# Reading the interface of a minibinder for a DUF7480 protein

The starting design is a 63-residue minibinder with three helices. Its second and third helices lie against the strands of the target, a DUF7480 domain-containing protein, while the first touches a loop.

Target sequence: MKNKILLGVVFLLTGCPGPGDRMVGRVSTTAFLKDNRVCVVSPLEPQESITAIQINSDKSDSFHRVFDDKPVYVPKGECLPVFGFKFTTGERYYFAYEVQSAKSVSHLVTADFSYPKE

Starting binder: SPEDERVAEEHLRRARAFYDENNLSSRKRELGILFFLDFFDHFKPEGYTAERLDAILRSLAAA

Predicted starting complex, target first:
């Protein structure tokens, strides 16, 4: 029965393993409103810099910027850049920054932020 | 959960097809996969819509 053999081959060809637990590390940080500007608190070590950002909202607004040519270092405790992204009151946002390091593989810095209403 | 993994895999396949169709650089493809999977782990699959996936893909392609 050729169809049953083909089905077995399809199972073998389901592709690479899923992305379940990825090898990329994550560091969570905090975000808050400071002087009407959103501050994502840098957790960076001196040898680290950010090379890209993704911002997503609960209302499917999405923002990306890639800056491999000009990596940015921000000392721990200071605010990571949001590159002029316009936030809306009452919305929730999710940040992810790609971090490169001379000493280790890349990882992400992530944060959640709920923009308060008035 | 196995269902969450199935949904993530389906959206990943759609993302890869989008990147191929739009000839994104290998850098943007790798970055897009990284950000998409992290976003997917953060939000529950039932909150995912084609609208959300499309917004992510178009935003990265434009970056």
């Amino acid at each position: 029965m050729k169809n049953k053999i083909l089905l077995g081959v399809v199972f073998l060809l389901t592709g690479c393993p899923g992305p379940g637990d990825r090898m990329v590390g994550r560091v969570s940080t905090t975000a808050f409103l400071k002087d009407n500007r959103v501050c994502v608190v840098s957790p960076l070590e001196p040898q680290e810099s950010i090379t890209a950002i993704q911002i997503n909202s609960d209302k499917s607004d999405s923002f990306h910027r890639v800056f491999d040519d000009k990596p940015v270092y921000v000392p721990k405790g200071e605010c990571l850049p949001v590159f002029g992204f316009k936030f809306t009151t009452g919305e929730r946002y999710y940040f992810a920054y790609e971090v490169q390091s001379a000493k280790s593989v890349s990882h992400l810095v992530t944060a959640d932020f709920s923009y308060p209403k008035e | 959960s196995p269902e969450d993994e199935r949904v993530a895999e389906e959206h990943l396949r759609r993302a890869r097809a989008f990147y191929d169709e739009n000839n994104l650089s290998s850098r943007k493809r790798e970055l897009g996969i990284l950000f998409f999977l992290d976003f997917f782990d953060h939000f529950k699959p039932e909150g995912y819509t084609a609208e959300r996936l499309d917004a992510i893909l178009r935003s990265l392609a434009a970056a």

All structures and binding effects here are computed rather than measured, so they may be mistaken. Each mutant is compared with the baseline, the best design up to that point.

## 1. I56N

If the I56N mutant were built, would it be predicted to bind better than the starting design? Yes, it is expected to come out ahead. On helix 3, the binder's Ile56 rests against target Asn56 and His64, whereas the new asparagine hydrogen-bonds to target Gln54 and Asn56. A small amide seems to suit this polar patch, and I56N joins the baseline.

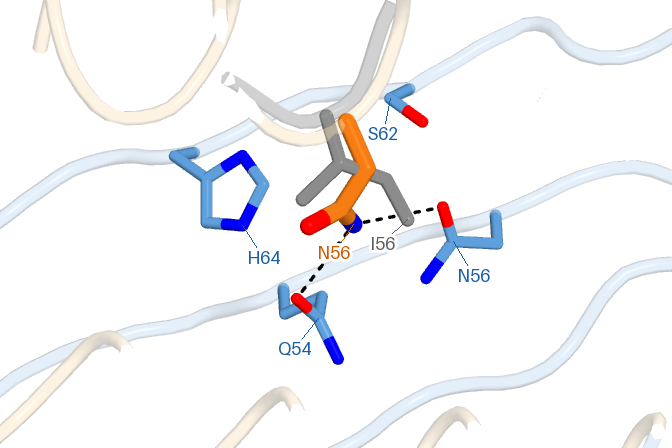
I56N beside target Gln54, Asn56, Ser62 and His64, with the old side chain gray, the new one orange and target residues blue. The close-ups each come from a single predicted structure, whose polar contacts are dashed; a bond that most other predictions lack is treated as absent in the text.

## 2. R27Y and H42F

Following R27Y and H42F, how does binding compare with the baseline? It is predicted to be far worse. On helix 2, the binder's Arg27 forms salt bridges with target Asp68 and Glu98, and its His42 touches target Tyr94 and hydrogen-bonds to Asp112. The mutant cannot be placed reliably. Losing those polar links is a plausible cause, though either substitution could be responsible.

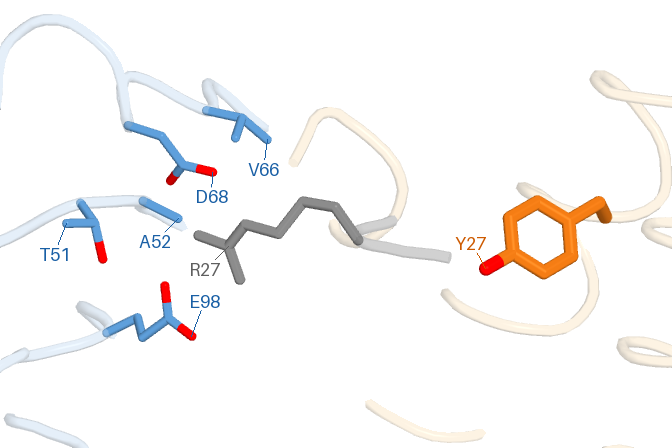
R27Y, laid onto the earlier design's pose, near target Val66, Asp68 and Glu98.

## 3. S26P

Does S26P sacrifice binding strength? No, predicted strength improves greatly. Neither serine nor proline at this helix 2 position keeps a steady contact with the target, but the binder shifts. Its Asp38 gains a backbone hydrogen bond with target Arg26, its Phe39 reaches target Tyr94, and its Asn56 bonds to target Ser62, while some contacts, including those with target Asp58, lapse. Proline may help indirectly by stiffening the backbone. S26P is carried forward.

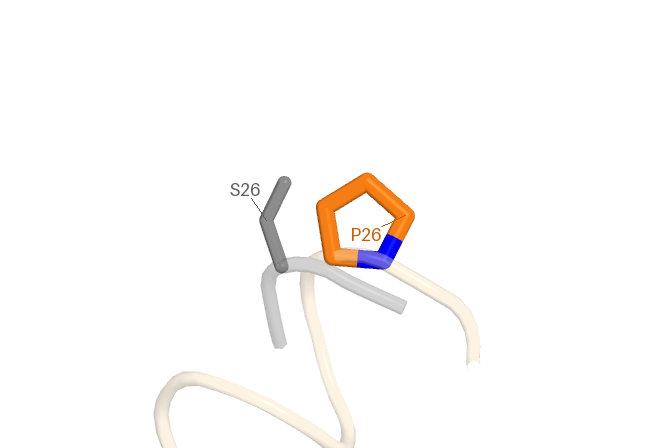
S26P, with no target residue close enough to draw.

## 4. F39H

What does F39H do to affinity? It raises the computed affinity. The binder's Phe39, on helix 2, lies against target Asn56 and Tyr94. Histidine keeps both neighbors and adds a hydrogen bond to target Gln54, suggesting that this polar spot is a poor home for a large hydrophobic ring. F39H enters the baseline.

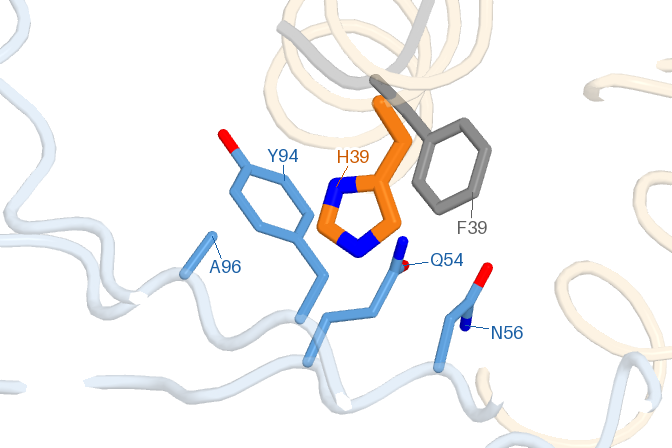
F39H among target Gln54, Asn56, Tyr94 and Ala96.

## 5. L31E

Would L31E hurt how the binder sticks? Yes, it is predicted to hurt badly. The binder's Leu31, on helix 2, nestles against target Ala52, Val66 and Glu98, and with glutamate there is no dependable pose. A negative charge probably fares poorly beside nonpolar side chains and another acid.

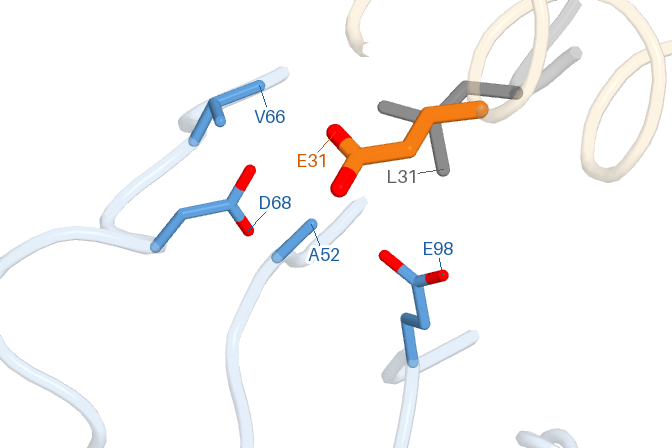
L31E near target Ala52, Val66, Asp68 and Glu98.

## 6. N56R

Would an N56R mutant beat the baseline? Probably not; it is expected to fall far short. By now the binder's Asn56 hydrogen-bonds to target Asn56 and Ser62 and touches His64. Arginine merely leans on target Ser62, and the pose moves. It may be too long to make the same bonds.

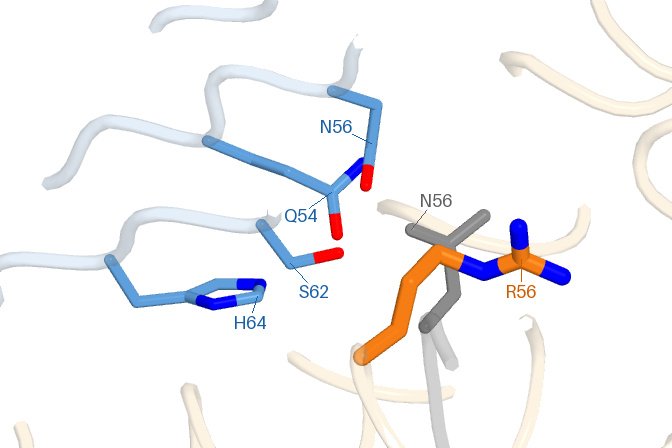
N56R beside target Gln54, Asn56, Ser62 and His64.

## 7. R52H

After R52H, how does the binder compare? It is predicted to bind comparably. On helix 3, the binder's Arg52 hydrogen-bonds to target Asn56 and the Ser57 backbone, while histidine retains only the contact with target Ser60. New contacts elsewhere, with target Asp21 and Arg22, may compensate. The baseline keeps arginine.

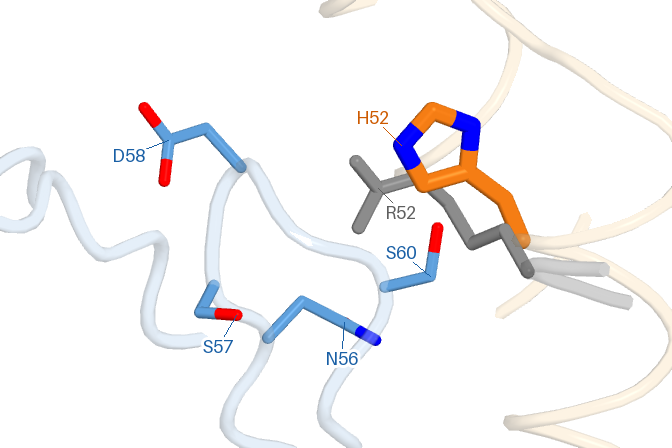
R52H near target Asn56, Ser57, Asp58 and Ser60.

## 8. R16V

Does R16V give up binding strength? Yes, the predicted loss is large. Neither side chain at this helix 1 position touches the target consistently. The pose changes and the binder's Leu34 leaves target Glu98, but the contacts do not explain so large a drop.

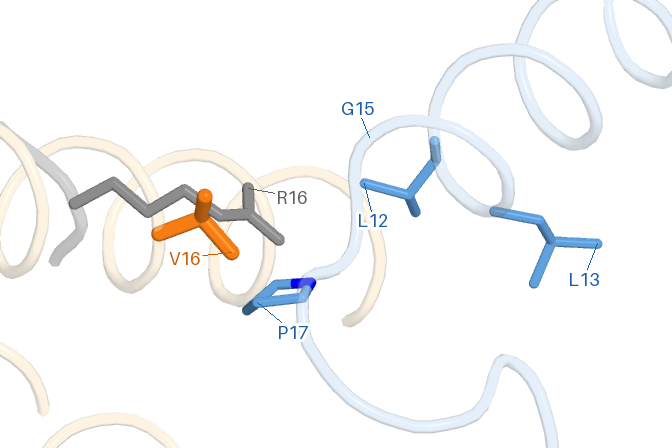
R16V with target Leu12, Leu13, Gly15 and Pro17.

## 9. F43N

What does F43N mean for affinity? It leaves predicted affinity about the same. The binder's Phe43, on helix 2, touches target Asn56 and Tyr94, whereas asparagine finds no lasting partner in a shifted pose. The ring's contacts appear dispensable, though the baseline stays unchanged.

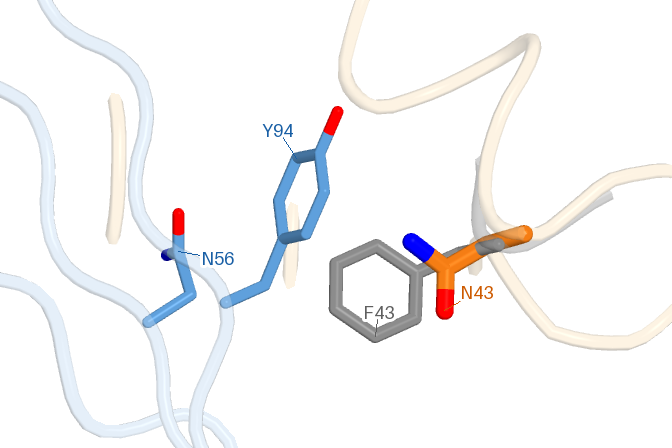
F43N beside target Asn56 and Tyr94.

## 10. R16Y and F35Y

Would R16Y with F35Y weaken the binder's hold? Yes, severely, by prediction. The binder's Phe35, on helix 2, sits among target Ala52, Ile53, Gln54, His64, Ala96 and Leu108. Of these, tyrosine keeps only Gln54 and Ala96, adding a hydrogen bond to target Asn56 as the pose shifts. The binder's Tyr16 meanwhile meets target Leu13. The hydroxyl at position 35 may spoil a snug fit, but position 16 is sensitive too, so the cause stays uncertain.

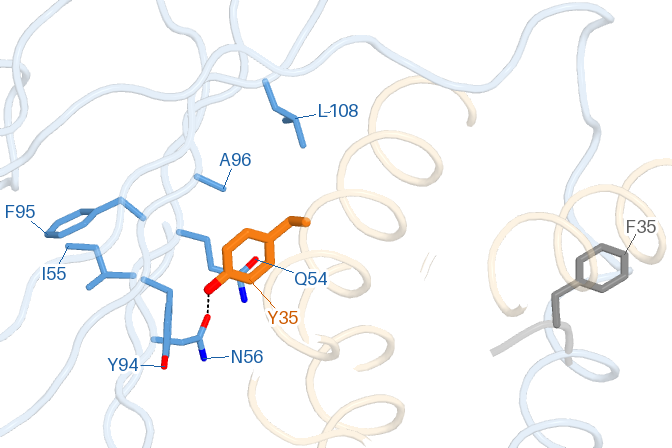
F35Y, with the old binder laid onto the new pose, near target Gln54, Asn56, Ala96 and Leu108.

## 11. L34P

If built, would the L34P mutant outdo the baseline? Probably not; its modelled binding is much weaker. The binder's Leu34 spans target Val24, Glu98 and Leu108, while proline reaches only Val24 and the binder moves. Proline lacks the backbone hydrogen that the middle of a helix needs, so it may distort helix 2 as well as remove packing.

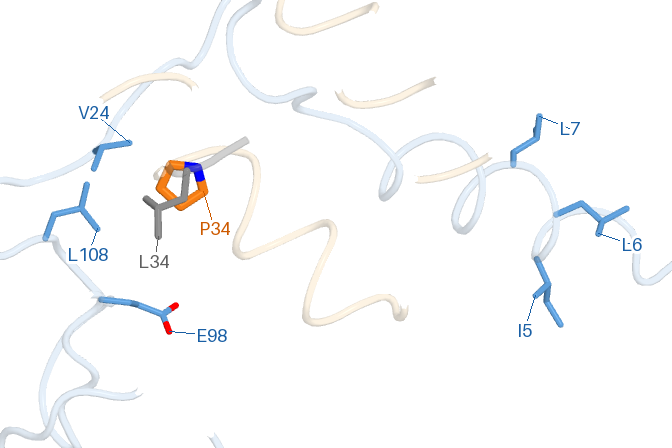
L34P near target Val24, Glu98 and Leu108.

## 12. T49L

With T49L, where does binding stand? It is predicted to fall far below the baseline. The binder's Thr49, in the loop before helix 3, only grazes target Ser60, yet the mutant has no trustworthy pose. That faint contact cannot explain the result; threonine may instead support the loop's shape.

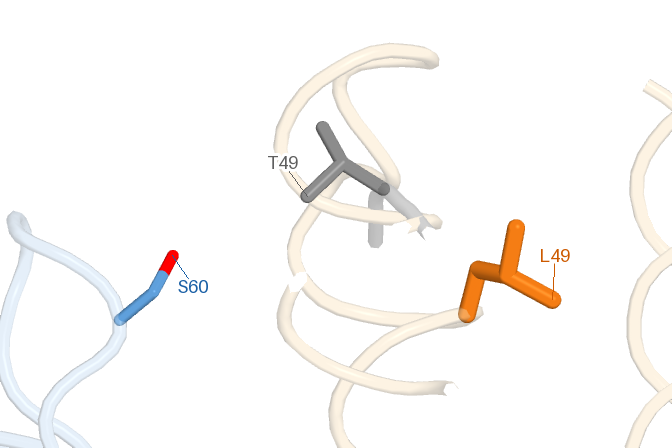
T49L, laid onto the earlier design's pose, beside target Ser60.

## 13. N56H

Does N56H cost binding strength? Yes, a great deal, as modelled. Histidine still touches target His64, but trades hydrogen bonds to target Asn56 and Ser62 for bonding to Gln54, and the pose shifts. Together with N56R, this suggests that size and geometry matter here as well as polarity.

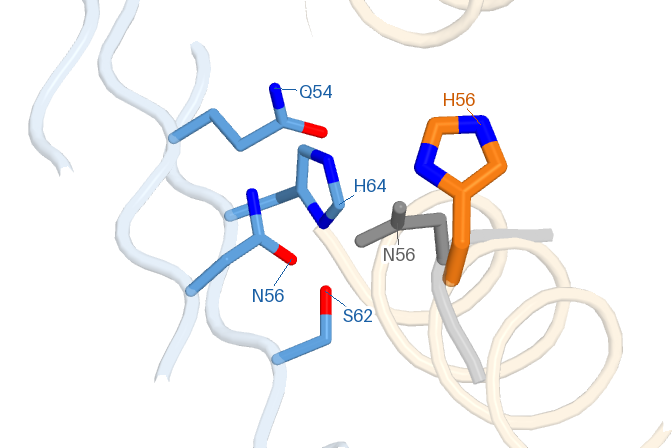
N56H among target Gln54, Asn56, Ser62 and His64.

## 14. R27H and H42D

What do R27H and H42D do to affinity? They are expected to reduce it sharply. The binder's His27 offers target Asp68 and Glu98 hydrogen bonds in place of salt bridges. Its Asp42 pairs with target Arg26, abandoning Tyr94 and Asp112. Weaker charge pairing at 27 or lost contacts at 42 could each contribute.

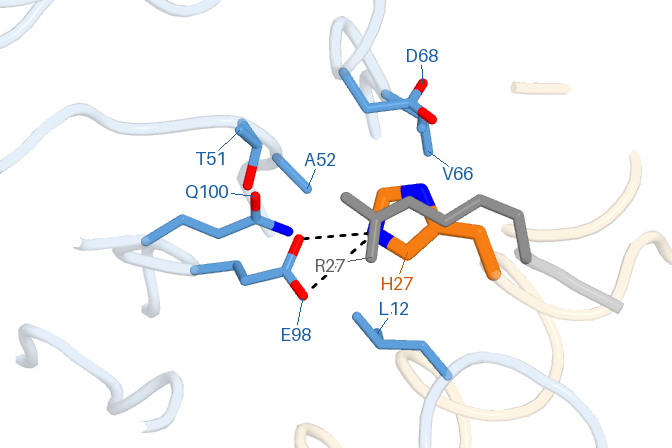
R27H near target Val66, Asp68, Glu98 and Gln100.

## 15. R16V and D38Y

Would R16V with D38Y harm binding? Yes, the predicted harm is large. The binder's Asp38, on helix 2, forms a salt bridge with target Arg26 and a hydrogen bond with Tyr94. Tyrosine loses both and lies against target Arg26, Ala96, Leu108 and Thr110 in an altered pose. That looks costly, but R16V, again without steady contact, already causes a large drop alone, so the effect of D38Y is unresolved.

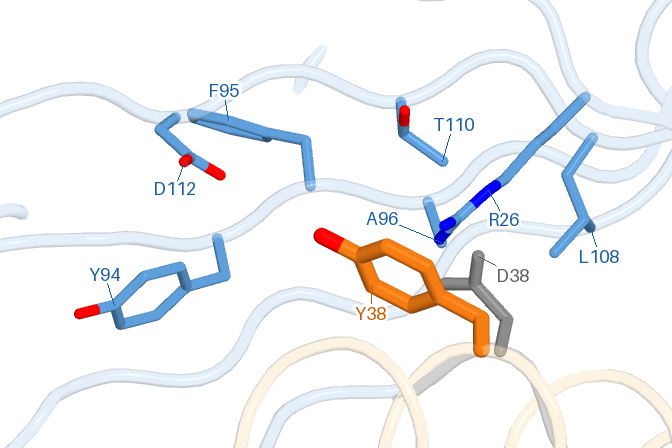
D38Y among target Arg26, Tyr94, Ala96, Leu108 and Thr110.

## 16. D4R and H39A

Would a mutant carrying D4R and H39A be predicted to bind better than the baseline? Yes, its modelled binding is stronger. Binder position 4, on helix 1, has no stable target contact before or after. At position 39, alanine gives up the hydrogen bond to target Gln54 and only brushes it, Asn56 and Tyr94. The contacts do not explain the gain; less crowding, a steadier helix or the change in charge might. Both substitutions are kept.

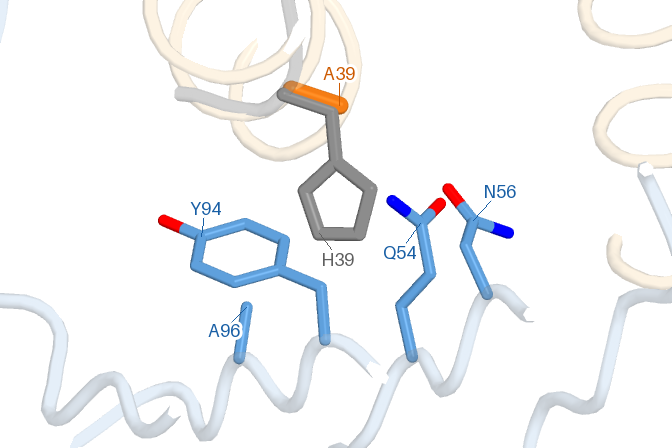
H39A beside target Gln54, Asn56, Tyr94 and Ala96.

## 17. R4S

Following R4S, how does binding compare? It is computed to be much the same. Neither residue holds onto the target, although the binder's Ser59 loses its bond to the target's Ser62 backbone. Arginine itself thus seems unnecessary for the previous gain, which could stem from H39A or from removing the binder's Asp4. The baseline retains Arg4.

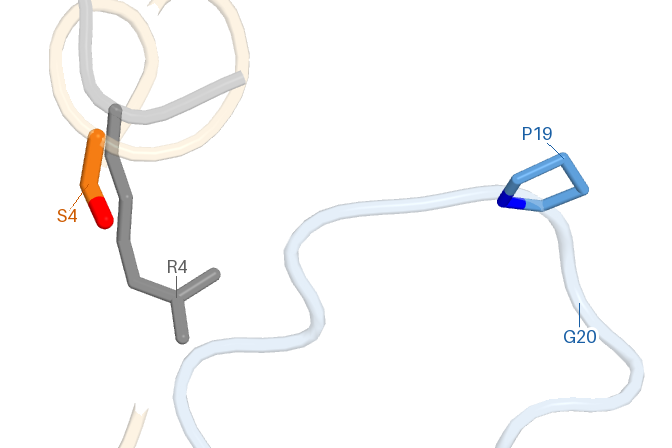
R4S with target Pro19 and Gly20.

## 18. L37H and E51D

Do L37H and E51D sacrifice strength? No, predicted strength is preserved. On helix 2, the binder's Leu37 touches target Pro19 and Met23, while histidine instead hydrogen-bonds to the target's Gly20 backbone. On helix 3, shortening the binder's Glu51 leaves only a glancing contact with target Ser60. The target's loops seem to tolerate this pair, but it is not adopted.

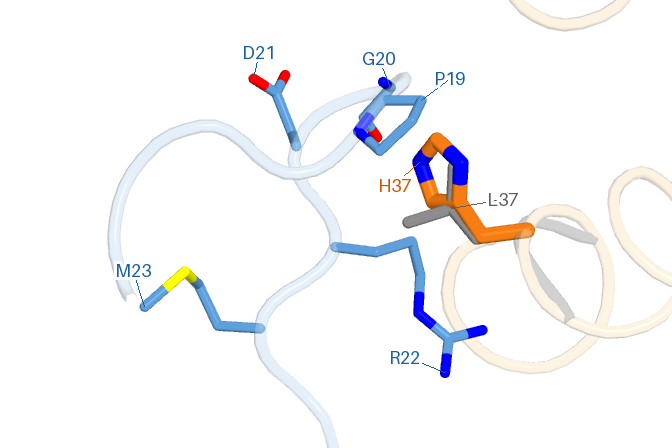
L37H near target Pro19, Gly20 and Met23.

## What this target wants

The best design is mutant 16, which differs from the start by D4R, S26P, F39A and I56N. It is predicted to bind far better than the start, with a confidently modelled interface.

Final binder: SPERERVAEEHLRRARAFYDENNLSPRKRELGILFFLDAFDHFKPEGYTAERLDANLRSLAAA

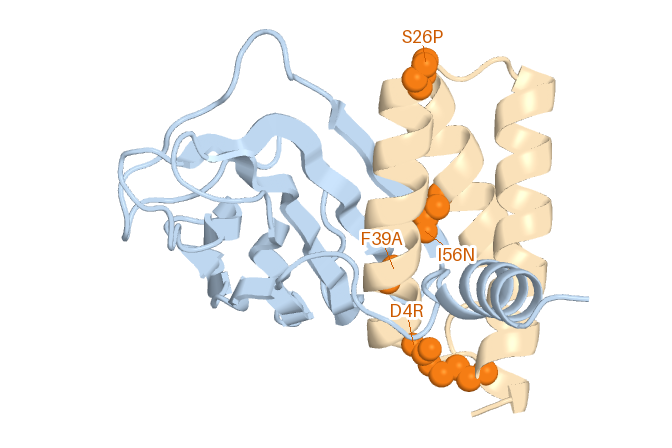
The final complex, with the target pale blue, the binder pale orange and side chains that differ from the start as orange spheres.

The predictions favor a hydrophobic center on helix 2, where binder Leu31, Leu34 and Phe35 cover target Val24, Ala52, Val66, Ala96 and Leu108. Complementary polar groups flank it: binder Arg27 faces target Asp68 and Glu98, binder Asp38 and Asp41 face target Arg26, and binder His42 meets target Tyr94 and Asp112. Evidence for binder positions 27, 35, 38 and 42 comes only from paired substitutions, and position 41 is untested.

Elsewhere in the binder, the predictions favor a compact, hydrogen-bonding asparagine at 56, proline at 26, and histidine over phenylalanine at 39, with alanine better still when paired with D4R. They also favor keeping Arg16 and Thr49 despite their scant contacts. Positions 4, 37, 43, 51 and 52 tolerate the replacements tried. The modelled changes to avoid are an acid at 31, proline at 34, arginine or histidine at 56, valine at 16 and leucine at 49.